# Substitutions in a minibinder against a Victivallales helix-turn-helix protein

The starting design was a helical minibinder of 91 residues, modelled against a helix-turn-helix protein from Victivallales. The target sequence may be a single domain of that protein.

Target sequence: MPSMENIAEQLKALRRQRGWSQEDLARELGVSFSTVNRWENGKAKPSRLAQKGILALTVQAEGNRRAVEGGNS

Starting design: SEEEEIEAELDRLAVLFFGELKANESKIKIDLDRALFIIKLHKKFIKGIKRPRVRELFTELVIEALGEAIIDAVEDARRRARENGGAPPAA

A model of the two together, with the target as the first chain:
Amino acid sequence: MPSMENIAEQLKALRRQRGWSQEDLARELGVSFSTVNRWENGKAKPSRLAQKGILALTVQAEGNRRAVEGGNS
Amino acid sequence: SEEEEIEAELDRLAVLFFGELKANESKIKIDLDRALFIIKLHKKFIKGIKRPRVRELFTELVIEALGEAIIDAVEDARRRARENGGAPPAA
Repeated sequence: MPSMENIAEQLKALRRQRGWSQEDLARELGVSFSTVNRWENGKAKPSRLAQKGILALTVQAEGNRRAVEGGNS
Repeated sequence: SEEEEIEAELDRLAVLFFGELKANESKIKIDLDRALFIIKLHKKFIKGIKRPRVRELFTELVIEALGEAIIDAVEDARRRARENGGAPPAA
């Protein structure tokens, strides 16, 4: 059973693979930046339902490319 | 197997569930909004679940997610109350 520390490291690894900020990850999951930040700092554990969503993004990330045309503004 | 079919259905439901959250992010301004939207989504999704075992398991997952959203909302409110009601920390 993964601990909060293992899940936090998984989230950071996902963001590094995708080139995402915490805000980008939050947008992809439909949660707030603060929620992702708490997950990554071990202040809250994602639910098992959220863990399934995170895993799906991780699997998808292996094939994804990210647009790099300067910021989102 | 039936176990594999149940797990596959739960995985598919999770993807659809988070797709709905992403599609409706503009309606979720604070963590409490997410908790309320999770309740609405559960009611919507449960109507389409035919297997009683999938309904039961999906409901357990949603209750857990709802609890986490509420806990996060309470922690956010407590943090904001300290920042708004407290003096800056002394050196």

The binder met the target mainly through helices 1 and 3. Helix 1 ran from the target's Lys52, past Leu49, to Arg27 and Glu28. Helix 3 lay against the target's Ser47, Arg48 and Leu49 and reached Arg38, while helix 2 touched a target loop at Val31.

All structures and binding outcomes described here were predicted computationally, and none was measured. Each variant was built on and compared with the baseline, meaning the best design up to that point, and substitutions were carried forward only where stated.

## Glutamate 7 to leucine

Glu7, in binder helix 1, formed a salt bridge with the target's Lys52. Substituting leucine yielded a binder predicted to grip the target less firmly than the baseline. The variant could not be placed reliably, but leucine has no charge to offer a lysine, so the missing salt bridge was the likely cost.

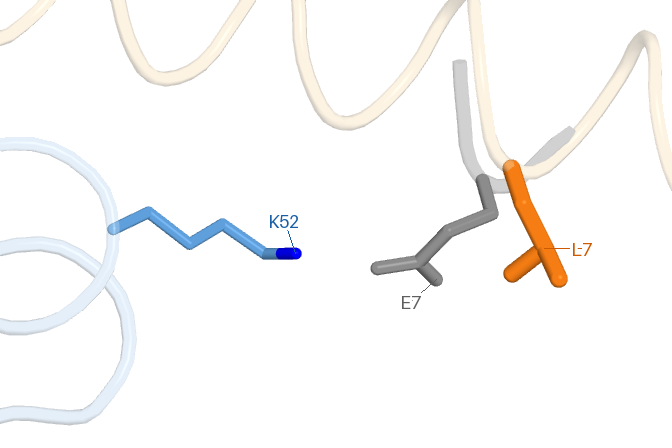
Glutamate 7 to leucine, overlaid on the baseline pose, with the old side chain in gray, the new one in orange and the target's Lys52 in blue. Only one of the repeated predictions is pictured each time, with dashes for its possible hydrogen bonds; only those that persist from model to model count as bonds in the text.

## Glutamate 7 to tryptophan, alanine 14 to isoleucine, glutamate 64 to serine

The binder's Glu7 and Ala14 both met the target's Lys52. Glu64, in helix 3, lay against the target's Arg48, pairing with its charge and hydrogen-bonding to its backbone. In the prediction, this variant seemed to bind far less strongly than the baseline. Its contacts were uncertain. Removing acidic partners from a basic patch plausibly hurt, though added bulk may also have contributed.

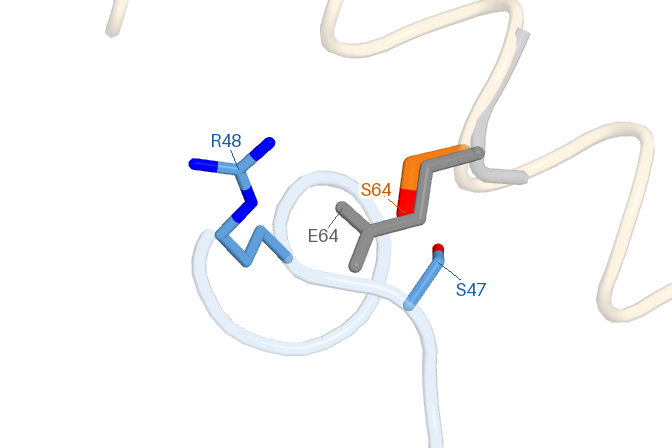
Glutamate 64 to serine, overlaid on the baseline pose beside the target's Ser47 and Arg48.

## Leucine 61 to aspartate, glutamate 64 to glutamine, aspartate 72 to methionine

Along binder helix 3, Leu61 rested against the target's Arg48, Leu49 and Lys52, while Glu64 and Asp72 paired with the target's Arg48 and Arg38, respectively. When these substitutions were made, predicted binding went down. No dependable arrangement emerged. Either the new charge at a nonpolar contact or the lost salt bridges could have been responsible.

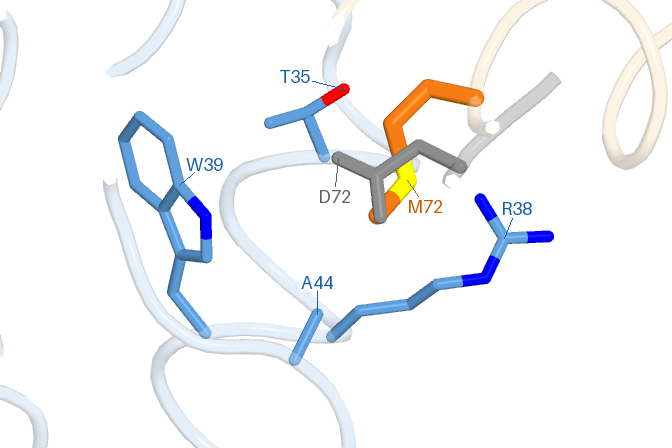
Aspartate 72 to methionine, with the target's Thr35, Arg38, Trp39 and Ala44.

## Leucine 21 to histidine, glutamate 25 to phenylalanine, aspartate 76 to leucine

In binder helix 1, Leu21 touched the target's Gly30 and Glu25 touched its Arg27. Asp76, in helix 3, had no consistent partner. The computed outcome was a loss of binding. The variant's position was unresolved, so the contacts could not show which substitution mattered.

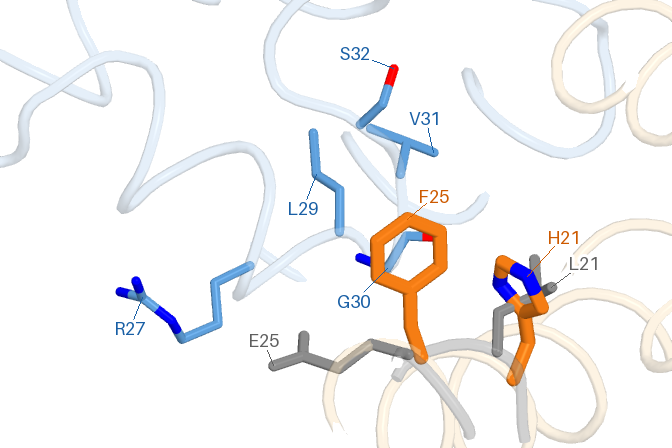
Glutamate 25 to phenylalanine and leucine 21 to histidine, with the target's Arg27 and Leu29 through Ser32.

## Lysine 22 to histidine, phenylalanine 58 to leucine, glutamate 64 to tyrosine

The binder's Lys22 formed a salt bridge with the target's Glu28. In helix 3, Phe58 grazed the target's Leu49 and Glu64 held its Arg48. The variant showed much poorer predicted binding and had no trustworthy placement. Disrupting charge pairs on both main helices was a plausible cause, although the effects could not be separated.

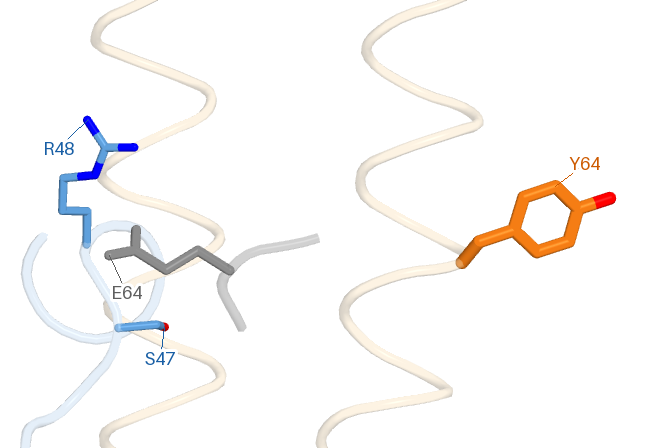
Glutamate 64 to tyrosine, overlaid on the baseline pose beside the target's Ser47 and Arg48.

## Glutamate 7 to aspartate

This substitution shortened the binder acid that paired with the target's Lys52 by one methylene group. It yielded a binder expected to hold the target less firmly than the baseline. The new contacts were unclear, but since aspartate kept the charge, reach or glutamate's greater preference for helices probably mattered too.

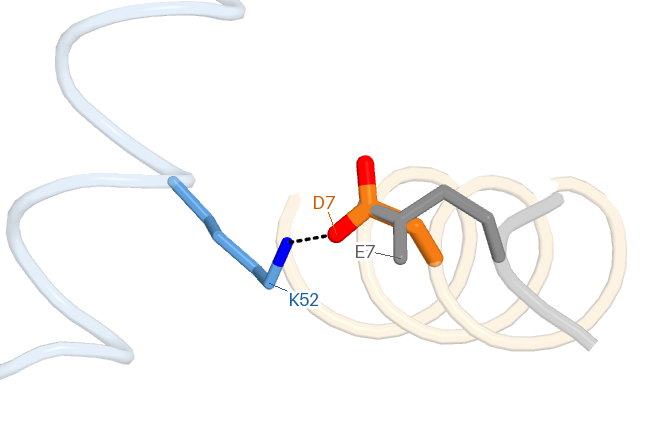
Glutamate 7 to aspartate, with the target's Lys52.

## Aspartate 72 to glutamine

Asp72, in binder helix 3, formed a salt bridge with Arg38 on a target helix. The glutamine variant appeared in the model to bind far less strongly than the baseline, and it could not be positioned with confidence. Glutamine is longer and neutral, which suggested that this site needed a compact carboxylate facing the arginine.

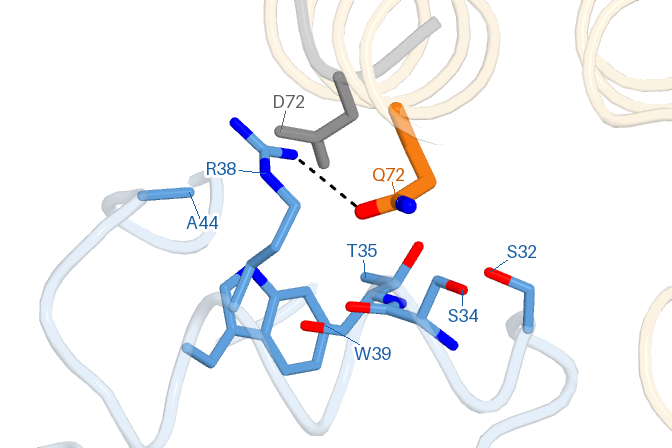
Aspartate 72 to glutamine, with target residues including Ser32, Thr35 and Arg38.

## Aspartate 11 to asparagine

The binder's Asp11, one helical turn from Glu7, also formed a salt bridge with the target's Lys52. With asparagine in its place, predicted binding went up, and this variant became the baseline.

Asn11 hydrogen-bonded to the same lysine. Because Glu7 already supplied a countercharge, a neutral amide of similar size may have preserved a polar contact while easing repulsion between neighbouring acids. An amide also costs less to withdraw from water.

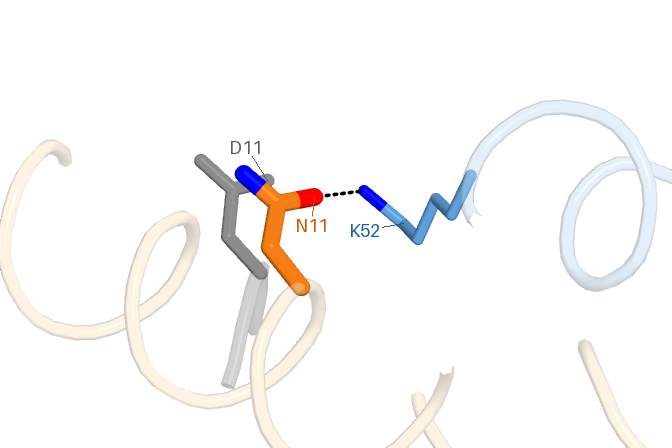
Aspartate 11 to asparagine, with the target's Lys52.

## Glutamate 25 to isoleucine

In the new baseline, the binder's Glu25 both lay against the target's Arg27 and formed a salt bridge with it. The predicted outcome of substituting isoleucine was a large loss of binding.

Ile25 touched the target's Gly30 instead. The binder's Leu21 and Arg34 lost their contacts with that glycine, and Leu61 came away from the target's Lys52, although binder Arg79 gained a hydrogen bond to target Ser34. These scattered changes suggested that the salt bridge had helped align the whole interface.

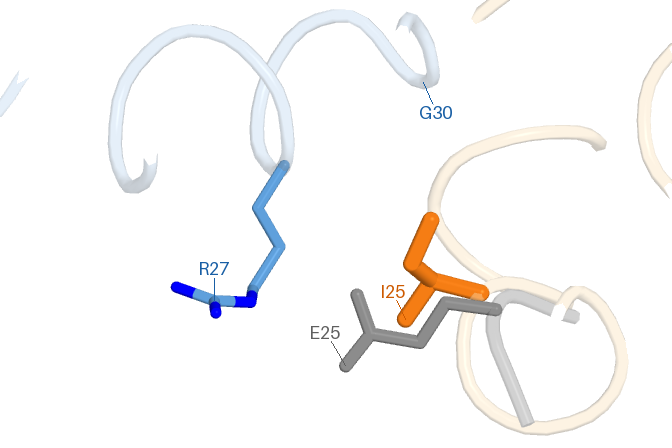
Glutamate 25 to isoleucine, with the target's Arg27 and Gly30.

## Asparagine 11 to tyrosine, lysine 22 to tyrosine, alanine 65 to valine

The binder's Asn11 hydrogen-bonded to the target's Lys52, Lys22 paired with its Glu28, and Ala65, in helix 3, sat against its Leu49. This variant showed far poorer computed binding, with no well-defined pose. Every replacement was bulkier, so crowding may have compounded the loss of polar contacts.

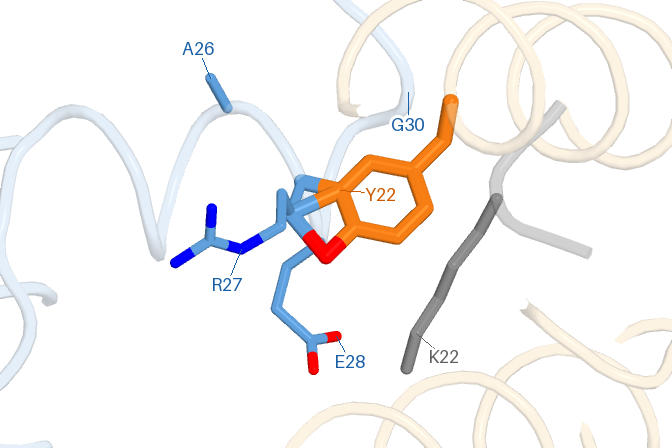
Lysine 22 to tyrosine, with the target's Ala26, Arg27, Glu28 and Gly30.

## Lysine 22 to asparagine, glutamate 68 to glutamine, aspartate 72 to leucine

The binder's Lys22 paired with the target's Glu28. In this baseline, Glu68 hydrogen-bonded to the target's Trp39 and Ser47, and Asp72 bonded to its Ser32 and Thr35 while pairing with Arg38. The substitutions yielded a binder predicted to grip far less firmly. Its placement was unreliable. Losing Asp72 had been costly alone and might have sufficed here, leaving the other substitutions' share unknown.

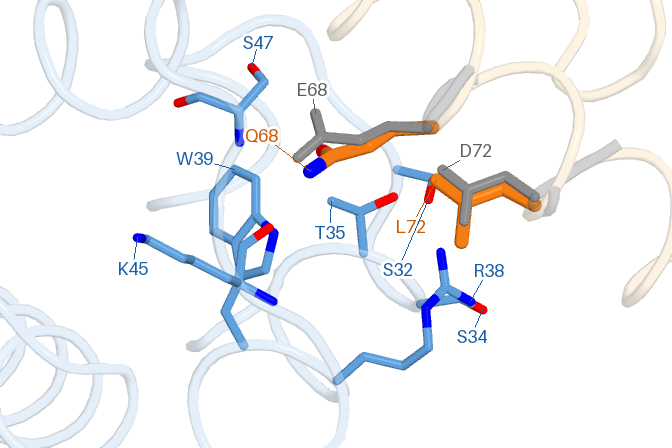
Glutamate 68 to glutamine and aspartate 72 to leucine, overlaid on the baseline pose near the target's Ser32, Thr35, Arg38, Trp39 and Ser47.

## Leucine 21 to isoleucine, aspartate 31 to glutamate, alanine 65 to asparagine

The binder's Leu21 touched the target's Gly30, Asp31 in helix 2 brushed its Ser32, and Ala65 met its Leu49. As modelled, the variant seemed to bind more strongly than the baseline, and all three substitutions were carried forward.

Ile21 and Glu31 kept their predecessors' contacts. Asn65 stayed against the target's Leu49 and added a hydrogen bond to Ser47 in the adjoining loop, while binder Arg34 stopped resting on target Ser32. The added bond was an attractive explanation, but no variant isolated it.

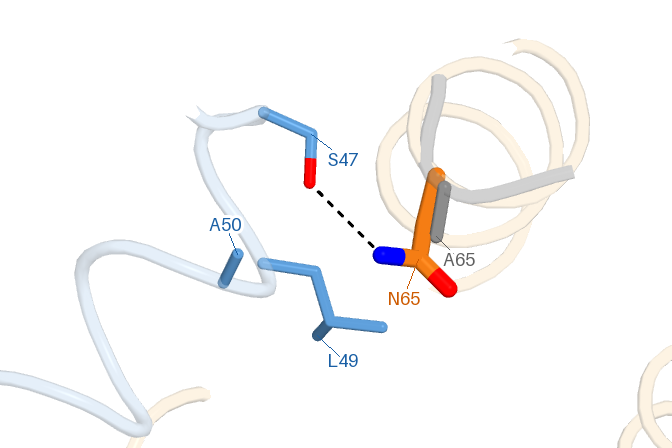
Alanine 65 to asparagine, with the target's Ser47, Leu49 and Ala50.

## Leucine 10 to tyrosine, arginine 34 to leucine, leucine 61 to valine

The binder's Leu10 skimmed the target's Lys52, and Leu61 lay across its Arg48, Leu49 and Lys52. From binder helix 2, Arg34 hydrogen-bonded to the target's Gly30 backbone and leaned on Val31. When these substitutions were made, predicted binding fell sharply. The contacts could not be read reliably, but leucine's side chain cannot make that hydrogen bond, and valine may have been too short to replace Leu61.

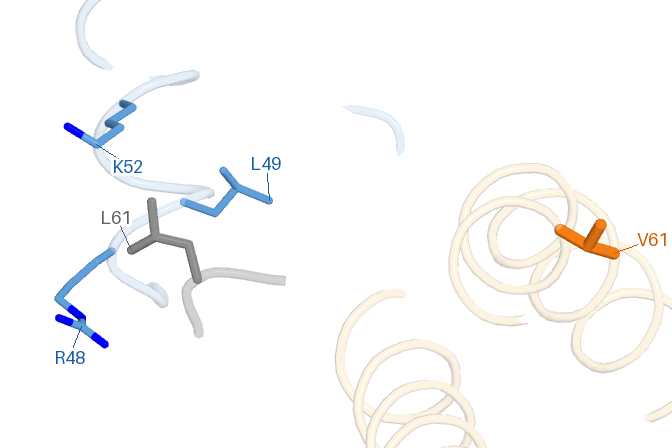
Leucine 61 to valine, overlaid on the baseline pose with the target's Arg48, Leu49 and Lys52.

## Phenylalanine 18 to isoleucine

Phe18, in binder helix 1, covered a nonpolar patch formed by the target's Leu29, Leu49, Ala50 and Gly53. The computed outcome of substituting isoleucine was a gain in binding, and the variant became the baseline.

Ile18 touched only the leucines, and binder Ala14 lost its contact with target Leu49, so the contacts alone did not explain the gain. A smaller aliphatic side chain may simply have fitted this patch with less strain than a rigid ring.

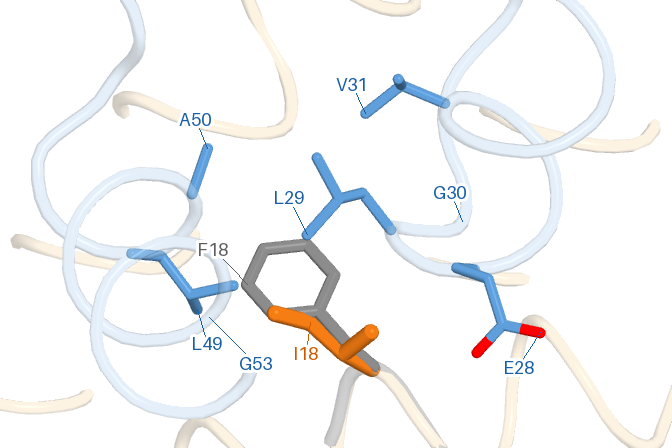
Phenylalanine 18 to isoleucine, with target residues including Leu29, Leu49, Ala50 and Gly53.

## Glutamate 60 to glutamine

Glu60, in binder helix 3, made only glancing contact with the target's Arg48. The glutamine variant showed essentially unchanged predicted binding and was not kept. Gln60 was equally peripheral, and the charge probably mattered little because binder Glu64 was the arginine's main partner. Glu64 no longer rested on the target's Ser47, at no evident cost.

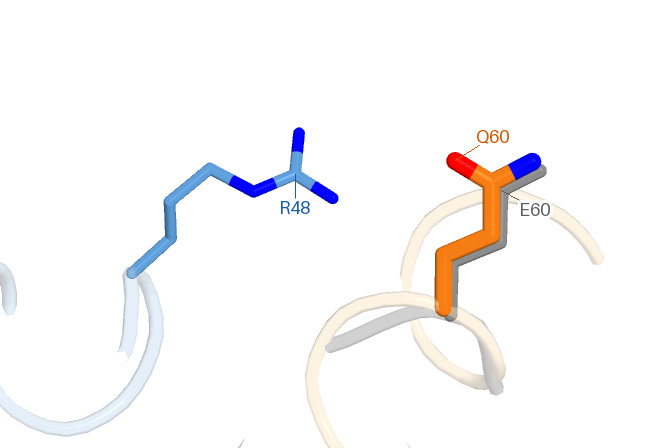
Glutamate 60 to glutamine, with the target's Arg48.

## Isoleucine 71 to valine

Ile71, in binder helix 3, just reached the target's Arg38. Valine yielded a binder predicted to grip about as firmly as the baseline, which was retained. Val71 made the same marginal contact, suggesting that the deleted methyl group had contributed little.

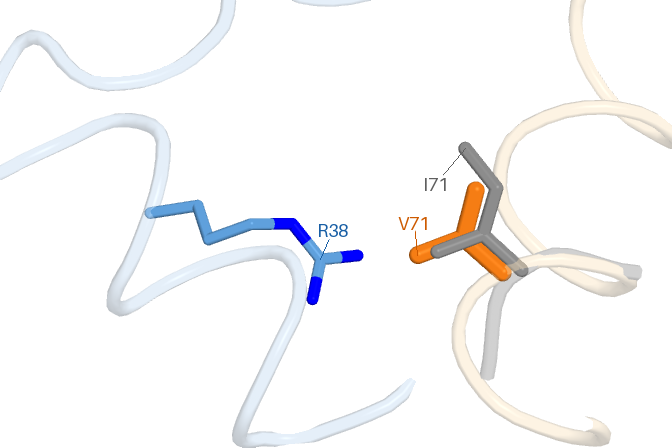
Isoleucine 71 to valine, with the target's Arg38.

## Arginine 34 to methionine

The binder's Arg34 met a target loop, hydrogen-bonding to the Gly30 backbone and lying against Val31. In the prediction, the methionine variant seemed to bind far less strongly than the baseline, and its pose was uncertain. Methionine is also long and flexible but lacks the guanidinium group, so the hydrogen bond or positive charge was probably what counted.

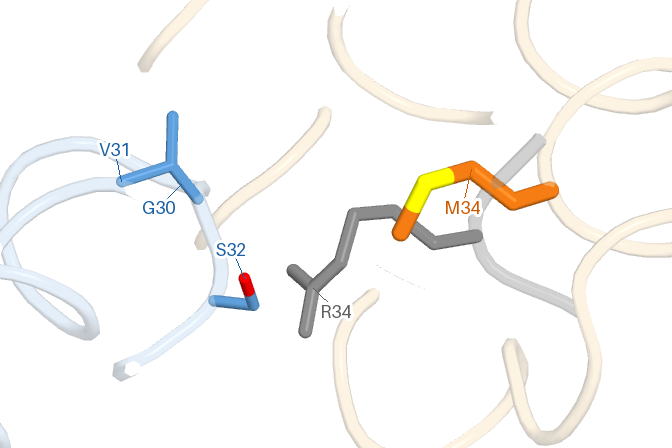
Arginine 34 to methionine, with the target's Gly30, Val31 and Ser32.

## Asparagine 11 to tryptophan, arginine 34 to tryptophan, asparagine 65 to threonine

The binder's Asn11, Arg34 and Asn65 hydrogen-bonded to the target's Lys52, Gly30 backbone and Ser47, respectively. With all three replaced, predicted binding dropped steeply. No reliable complex emerged. The large rings may have displaced polar contacts, and the methionine variant suggested that losing Arg34 could have been enough.

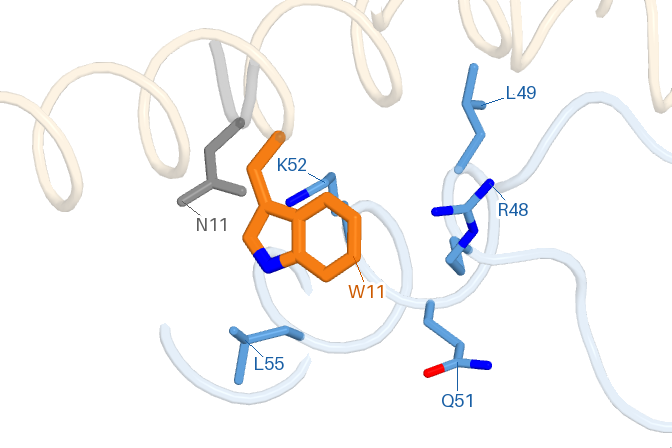
Asparagine 11 to tryptophan, overlaid on the baseline pose near the target's Arg48, Gln51, Lys52 and Leu55.

## Glutamate 25 to tryptophan, asparagine 65 to glutamine, glutamate 68 to tyrosine

The binder's Glu25 paired with the target's Arg27, Asn65 met its Ser47 and Leu49, and Glu68 hydrogen-bonded to its Trp39 and Ser47 backbone. The modelled outcome was a large loss of binding.

Trp25 lay across the target's Gly30, Val31 and Ser32, and binder Arg34 lost its hold on that loop. Gln65 preserved the asparagine's contacts. Tyr68 touched the target's Thr35, Trp39, Ala44 and Ser47, exchanging the glutamate's hydrogen bonds for one to the target's Lys45 backbone. As with isoleucine, a nonpolar residue at binder position 25 may have dislodged Arg34, though the other substitutions could have shared the cost.

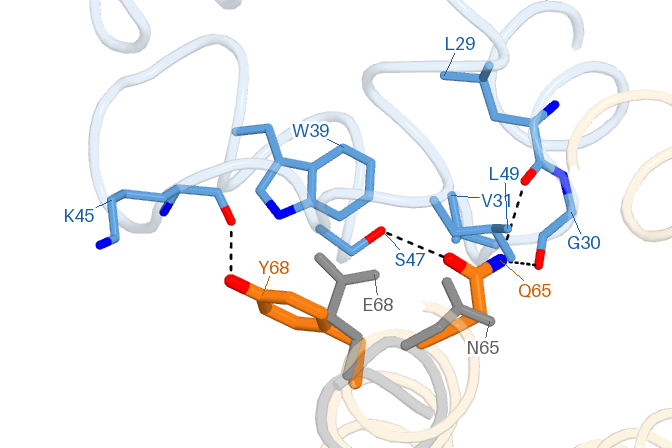
Glutamate 68 to tyrosine and asparagine 65 to glutamine, with target residues including Trp39, Lys45, Ser47 and Leu49.

## The resulting design and what the predictions favored

The best design overall combined aspartate 11 to asparagine, phenylalanine 18 to isoleucine, leucine 21 to isoleucine, aspartate 31 to glutamate and alanine 65 to asparagine. It was predicted to bind far better than the starting design, with a confidently modelled interface.

Final design: SEEEEIEAELNRLAVLFIGEIKANESKIKIELDRALFIIKLHKKFIKGIKRPRVRELFTELVIENLGEAIIDAVEDARRRARENGGAPPAA

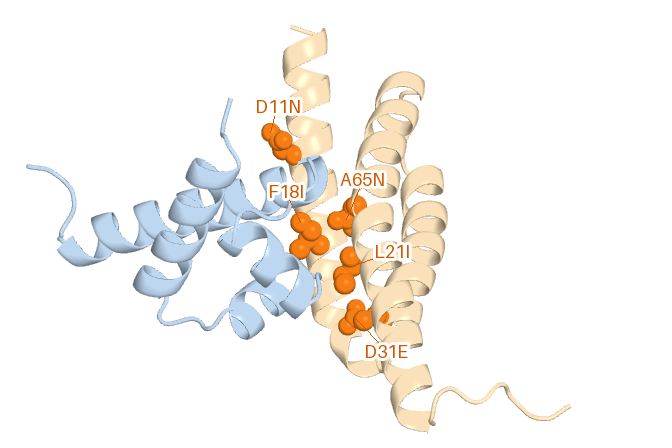
The whole final complex, with the target in pale blue, the binder in pale orange and the side chains that differ from the start as orange spheres.

The predictions favored a nonpolar centre on the target's Leu49, covered by the binder's Phe17, Ile18 and Leu61. Isoleucine was preferred to phenylalanine at position 18, whereas Phe17 was never varied and Leu61 was changed only in combinations. Small amides suited the rim: binder Asn11 facing target Lys52 and, less certainly, binder Asn65 facing target Ser47.

Around that centre, the predictions favored well-placed charged side chains. Single substitutions supported the binder's Glu7 opposite the target's Lys52, Glu25 opposite its Arg27, Asp72 opposite its Arg38, and Arg34 at its Gly30 backbone. Contacts and combined substitutions gave weaker support to binder Lys22, Glu64 and Glu68, facing target Glu28, Arg48 and Trp39, respectively.

Peripheral binder positions 60 and 71 tolerated conservative substitutions. The changes to avoid, on these predictions, were shortening Glu7, neutralizing Asp72, and trading the polar anchors for hydrophobic or bulky aromatic side chains.